# A helical minibinder against an NleG effector

The target, an NleG family type III secretion effector from Escherichia: LGDSSALCIPEHGVIMRNAGNSDVCTLYDKESLKHLVNTSSPHPLSREKITESMIVKENSCYFDFTSGSIKNVRGEITRL

The starting minibinder, 86 residues long: SSEWDMFEAWAKSLPEFNEFLDEVLEKLKKVVEEAAKTGKVEEAIKEARKIVREGIKKTDSEKDKKILIIFYFGTYTILRNIEAQQ

Structure prediction before any mutation:
């Protein structure tokens, strides 16, 4: 879809885990995420119920050079 | 700066890396450098979004578009970490 690439760049970013038990995260648009929650839609990637614990603090995330993905730090944070 | 240097090295090591992607990456580098100097992270995120969206419009390569989205993810994360140090 030609327009989907532009829609992948969020106007207001929110970082959400790819699944409840995953450190790997994706960046979503805030209004898009609100819509998913308001309609009780499943998580786009894991298909599970979206929970509050999946939405992470941006300053607890880093870009992981092995996976090419955003990751959330669990436990003690180390600087990158 | 250190985080950006590591990100840039990662990006340049991609097999798909090319001159067009390098041009976009250099623009993003300047945005991150300016944000580090001024602390104006929200303006930097807005500018980074503009840069990546323009890059996506300029290419027909789906590989380029996917990599540009990843460039935005990395840039966004670095910028938010600058903000946290403010």
């Amino acid at each position: 879809l030609g327009d989907s690439s532009a829609l992948c760049i969020p106007e207001h970013g929110v970082i959400m885990r790819n699944a409840g038990n995953s450190d790997v995260c994706t960046l979503y648009d805030k209004e898009s995420l609100k819509h998913l929650v308001n309609t009780s839609s499943p998580h786009p990637l894991s298909r599970e119920k979206i929970t509050e614990s999946m939405i992470v603090k941006e300053n607890s995330c880093y870009f992981d050079f092995t996976s090419g993905s955003i990751k959330n730090v669990r436990g003690e944070i180390t600087r990158l | 700066s250190s985080e950006w240097d590591m990100f840039e090295a990662w990006a340049k090591s991609l097999p798909e890396f090319n001159e067009f992607l390098d041009e976009v990456l250099e623009k993003l580098k300047k945005v991150v450098e300016e944000a580090a100097k001024t602390g104006k992270v929200e303006e930097a995120i807005k500018e980074a979004r503009k840069i990546v969206r323009e890059g996506i419009k300029k290419t027909d390569s789906e590989k380029d578009k996917k990599i540009l989205i990843i460039f935005y993810f990395g840039t966004y994360t670095i910028l938010r970490n600058i903000e946290a140090q403010q």

The site on the target combines strand residues, including Leu27, Cys61, Tyr62, Phe63 and Ile70, with loops carrying Ile9, Glu11, Glu58 and Phe65. The binder's helix 1 lies against the two phenylalanines, helix 3 meets Ile9 and Glu11, and helix 4 crosses the strands.

Every structure and binding effect here comes from computation, not from experiment. Each design is compared with the baseline, the best design up to that point.

## Helix 4 across the strands

The first design puts arginine in place of the binder's Tyr76, which packs against the target's Gly13, Leu27 and Glu58 and hydrogen-bonds to Glu58 and the Gly13 backbone. It ranks lower. The binder shifts, and arginine forms a salt bridge with Glu58 and hydrogen bonds to the target's Asn59 and the backbones of Glu58 and Cys61. These apparently do not repay the lost contacts with Gly13 and Leu27.

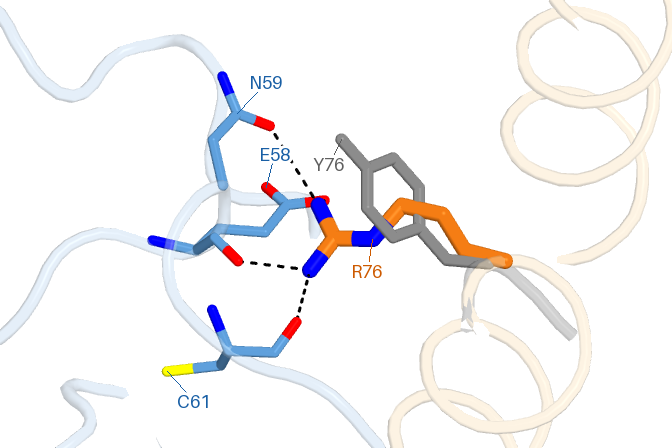
Arginine in place of Tyr76 near the target's Glu58, Asn59 and Cys61, with the old binder overlaid on the new pose, the old side chain gray, the new one orange and target residues blue. These views use one predicted model apiece and draw its polar contacts as dashes; the text goes by what most predictions agree on, which may be fewer bonds.

Next comes glutamine in place of the same Tyr76. This design is predicted to bind much more weakly, and has no reliable pose. Glutamine can hydrogen-bond, but probably lacks the reach and flat surface of tyrosine.

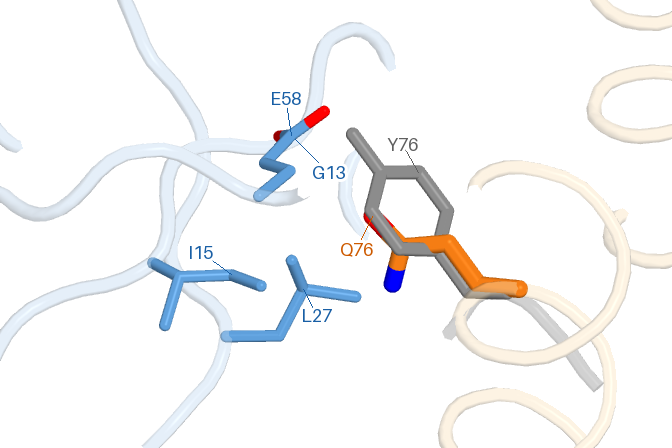
Glutamine in place of Tyr76, overlaid on the baseline pose, with the target's Gly13, Ile15, Leu27 and Glu58.

Threonine in place of the binder's Gly74 changes a residue that only grazes the target's Phe63. The modelled interaction gets much stronger, and this design becomes the baseline. Thr74 packs against the target's Phe63 and Ile70, likely filling space that glycine leaves empty. Elsewhere, the binder's Glu3 gains a hydrogen bond to the Phe63 backbone, while its Trp10 loses one to the backbone of the target's Phe65.

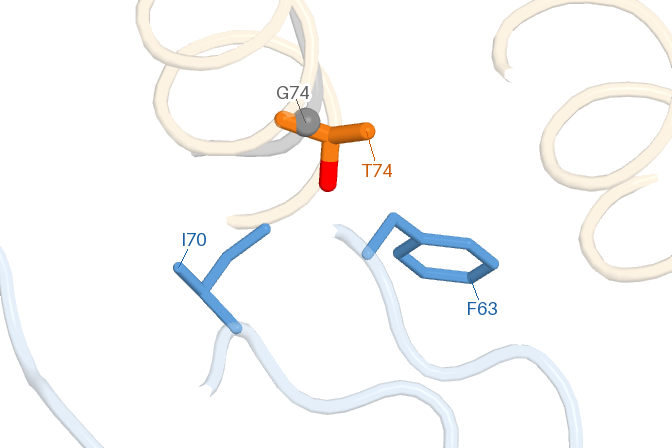
Threonine in place of Gly74, with the target's Phe63 and Ile70.

## Helix 1 and the target's Phe63

The binder's Phe7 now rests on the target's Phe63. With methionine in place of Phe7, the design ranks far lower, and its placement is uncertain. A flexible chain may be a poor substitute for a rigid ring against this aromatic neighbor.

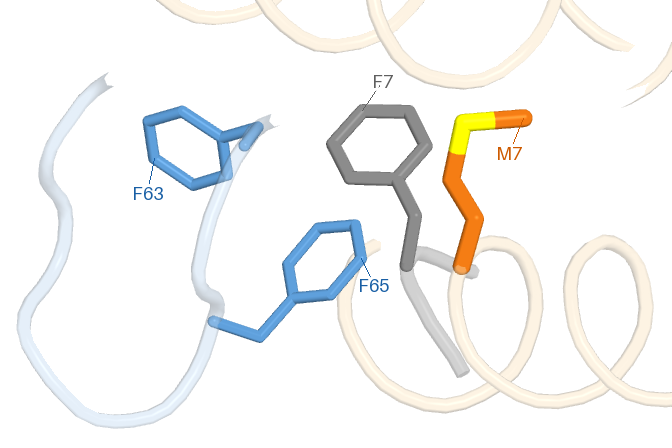
Methionine in place of Phe7, with the target's Phe63 and Phe65.

## Position 76 beside the target's Gly13

In this baseline, the binder's Tyr76 keeps its earlier contacts and also touches the target's Ile15. Threonine in place of Tyr76 is predicted to be severely damaging. No dependable pose emerges; threonine offers a hydroxyl, but presumably on too short a side chain to reach the same partners.

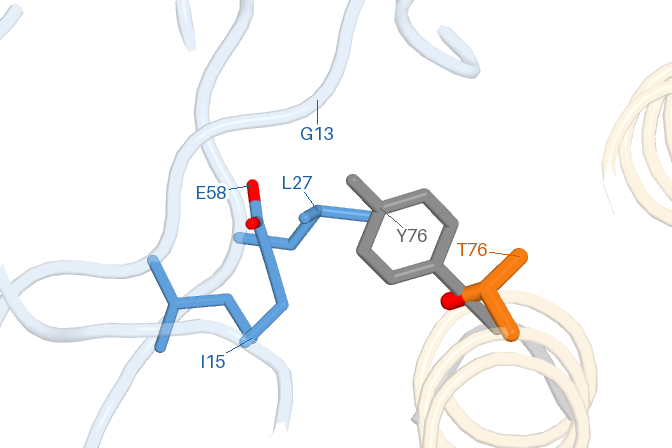
Threonine in place of Tyr76, overlaid on the baseline pose, with the target's Gly13, Ile15, Leu27 and Glu58.

Phenylalanine in place of Tyr76 keeps the ring and removes only the hydroxyl that can bond to the target's Gly13 and Glu58. Predicted binding diminishes sharply, and the pose is unresolved. Together, the replacements here suggest that the position needs both a ring and a hydrogen-bonding group at its tip.

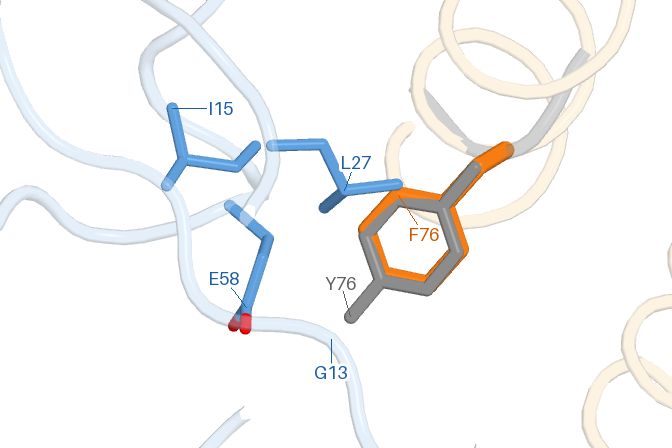
Phenylalanine in place of Tyr76, overlaid on the baseline pose, with the target's Gly13, Ile15, Leu27 and Glu58.

## Helix 1 and the Phe65 loop

The binder's Trp10 covers the target's Phe63, Phe65 and Gly68. Phenylalanine in place of Trp10 is predicted to bind more weakly. It touches the same residues, so the contacts alone do not explain the drop, though the smaller ring may bury less surface.

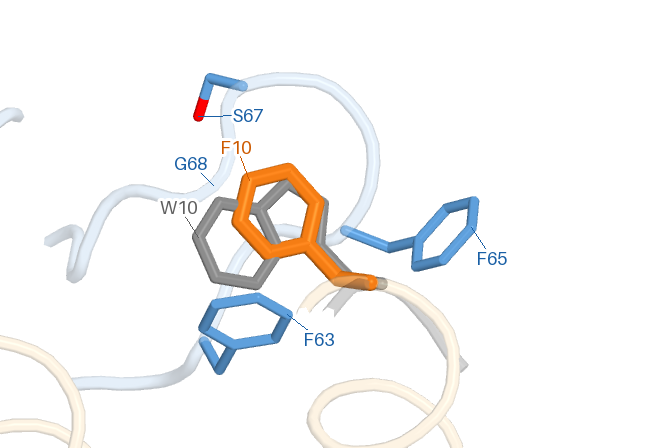
Phenylalanine in place of Trp10, with the target's Phe63, Phe65, Ser67 and Gly68.

One helical turn away, phenylalanine in place of the binder's Met6 alters a contact with the target's Phe65. The modelled interaction gets far weaker, with no trustworthy pose. Perhaps a stiff ring cannot fit where methionine bends into position.

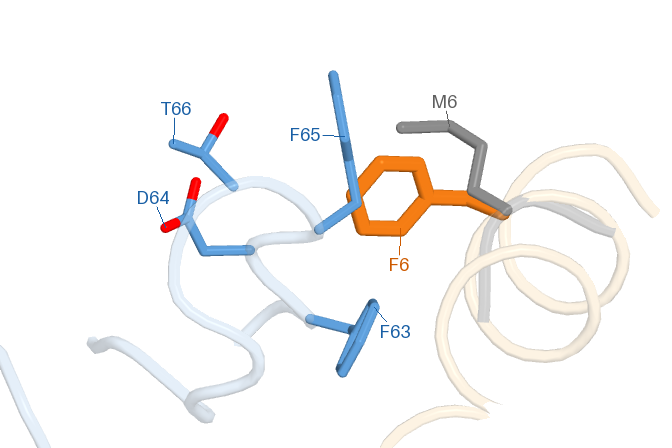
Phenylalanine in place of Met6, overlaid on the baseline pose, with the target's Phe63, Asp64, Phe65 and Thr66.

## Along helix 4, from the Ile9 loop to Glu58

Proline in place of the binder's Tyr72 removes a ring that lies on the target's Ile9, Pro10 and Leu27. The design ranks far lower and cannot be placed with confidence. Besides giving up that packing, proline lacks a backbone NH and probably distorts the helix.

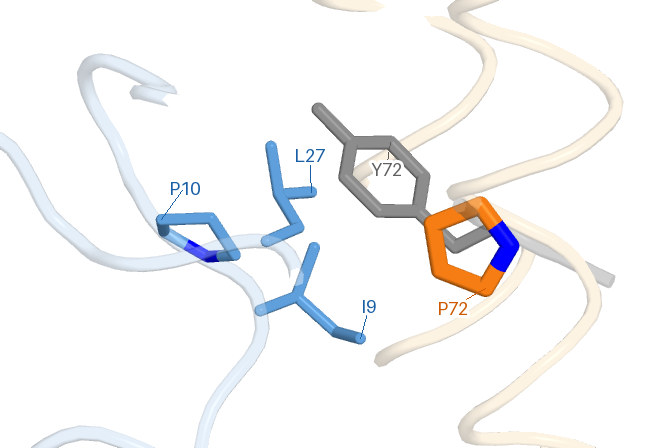
Proline in place of Tyr72, overlaid on the baseline pose, with the target's Ile9, Pro10 and Leu27.

The binder's Asn81 hydrogen-bonds to the backbone of the target's Cys61. Histidine in place of Asn81 is predicted to diminish binding. It keeps that bond and adds packing on the target's Asn59 and Tyr62, so the contacts leave the loss unexplained.

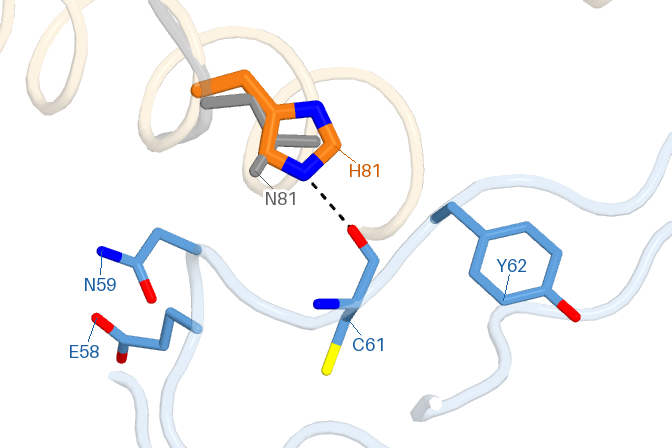
Histidine in place of Asn81, with the target's Glu58, Asn59, Cys61 and Tyr62.

Tyrosine in place of the binder's Thr77 enlarges a residue that touches the target's Cys61 and Ile70. This is predicted to boost binding, and the baseline now carries both Thr74 and Tyr77. The tyrosine keeps those contacts, extends to the target's Glu58 and Tyr62, and hydrogen-bonds to the Cys61 backbone. That wider coverage seems to outweigh losses on helix 3, where the binder's Arg49 gives up its salt bridge to the target's Glu11, and both Arg49 and Arg53 lose a hydrogen bond to the target's backbone.

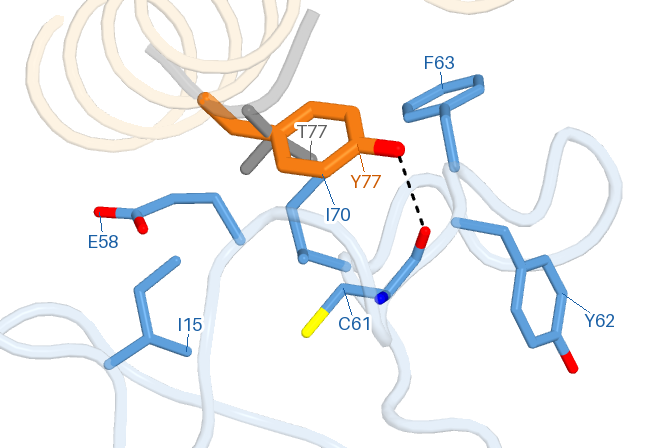
Tyrosine in place of Thr77, with the target's Ile15, Glu58, Cys61, Tyr62, Phe63 and Ile70.

The binder's Arg80 lies against the target's Glu58. With histidine in place of Arg80, the design is predicted to bind far more weakly, and the pose is uncertain. Although this baseline shows no salt bridge there, a long positive side chain plausibly suits the acidic neighbor better than a short, mostly neutral one.

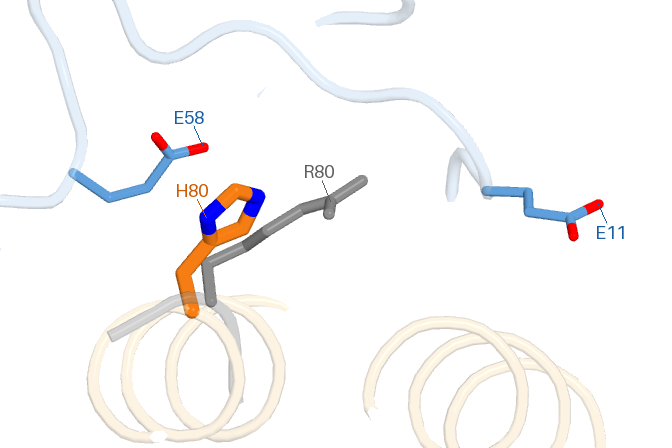
Histidine in place of Arg80, overlaid on the baseline pose, with the target's Glu11 and Glu58.

The binder's Tyr72 now hydrogen-bonds to the backbone of the target's Pro10, while still packing on Ile9, Pro10 and Leu27. Arginine in place of Tyr72 is predicted to be highly damaging, and yields no reliable pose. Arginine is comfortable in helices, so the likelier cause, shared with proline, is the loss of a ring from a nonpolar patch.

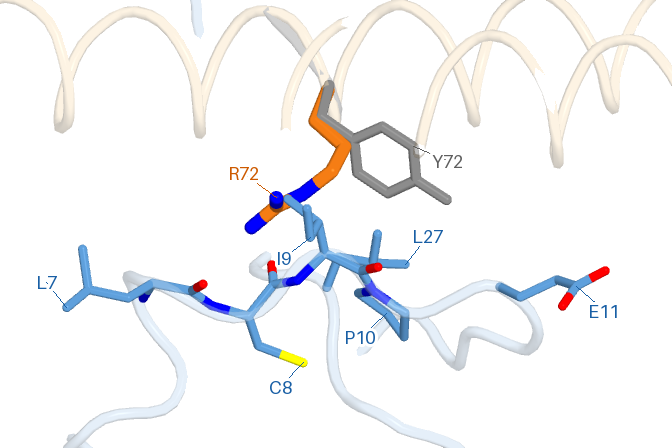
Arginine in place of Tyr72, overlaid on the baseline pose, with the target's Leu7, Cys8, Ile9, Pro10, Glu11 and Leu27.

## Position 7 against the target's Phe63

Histidine in place of the binder's Phe7 sets a different ring against the target's Phe63. The design ranks much lower, without a settled pose. Since methionine also fares poorly, the position seems to need a side chain that is both aromatic and hydrophobic.

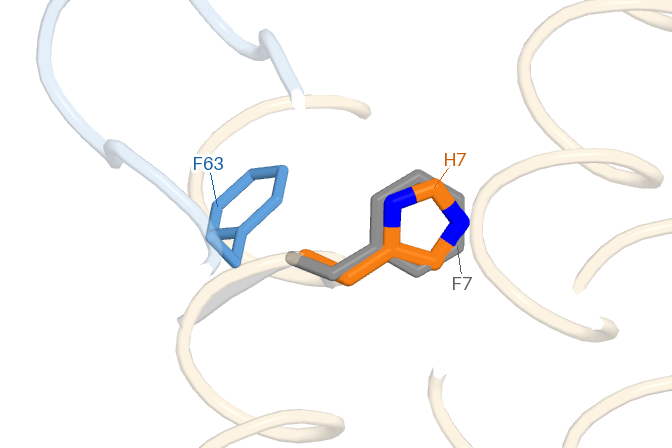
Histidine in place of Phe7, overlaid on the baseline pose, with the target's Phe63.

## Helix 3 and the Ile9 loop

Lysine in place of the binder's Ile45 brings a positive charge to a position that packs on the target's Glu11. The modelled interaction gets much weaker, and no convincing pose is found. The cause is unclear, though isoleucine may help hold the binder's own helices together.

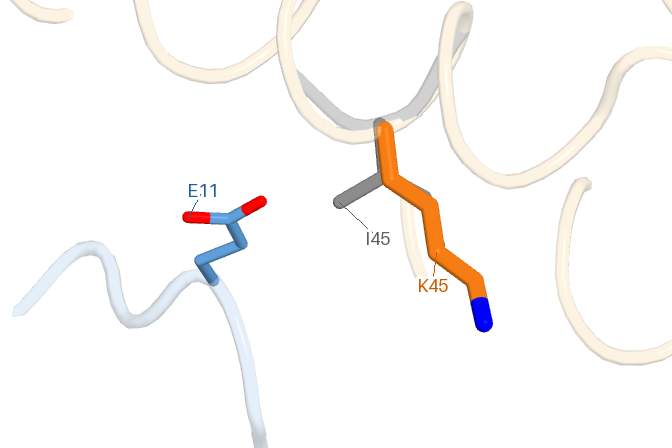
Lysine in place of Ile45, overlaid on the baseline pose, with the target's Glu11.

The binder's Val52 touches the target's Ile9. Isoleucine in place of Val52 is predicted to be tolerated, ranking about the same, and the baseline keeps valine. The added carbon finds no partner beyond Ile9.

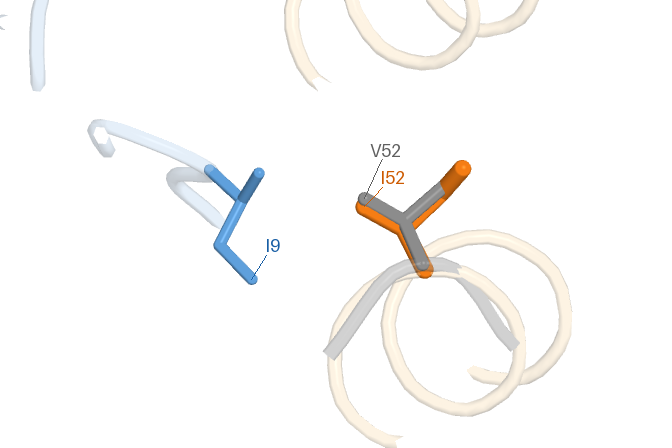
Isoleucine in place of Val52, with the target's Ile9.

## The complete interface

The best design carries threonine in place of Gly74 and tyrosine in place of Thr77. It ranks far higher than the starting design, and its interface is predicted with confidence.

Its sequence: SSEWDMFEAWAKSLPEFNEFLDEVLEKLKKVVEEAAKTGKVEEAIKEARKIVREGIKKTDSEKDKKILIIFYFTTYYILRNIEAQQ

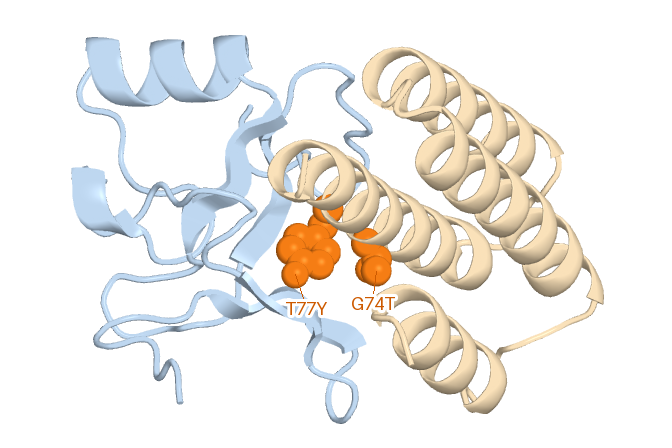
The final complex, with the target pale blue, the binder pale orange and side chains that differ from the start as orange spheres.

The predictions favor a helix 4 that covers the target's strands closely. On the binder, that means threonine rather than glycine at 74 against the target's Phe63, and tyrosines at 72, 76 and 77, whose rings pack while they hydrogen-bond to the target's backbone at Pro10, Gly13 and Cys61, respectively. Beside the target's Glu58, they favor keeping the binder's Arg80 and Asn81.

Around the target's Phe63 and Phe65, the preferred binder residues are flexible Met6 and the large hydrophobic rings of Phe7 and Trp10. On helix 3, Ile45 is preferred to lysine, and either valine or isoleucine serves at 52.

The predictions argue against shrinking or removing the interface's aromatic side chains, dropping the Tyr76 hydroxyl, putting proline within helix 4, or trading established packing for a positive charge merely because a target glutamate is nearby.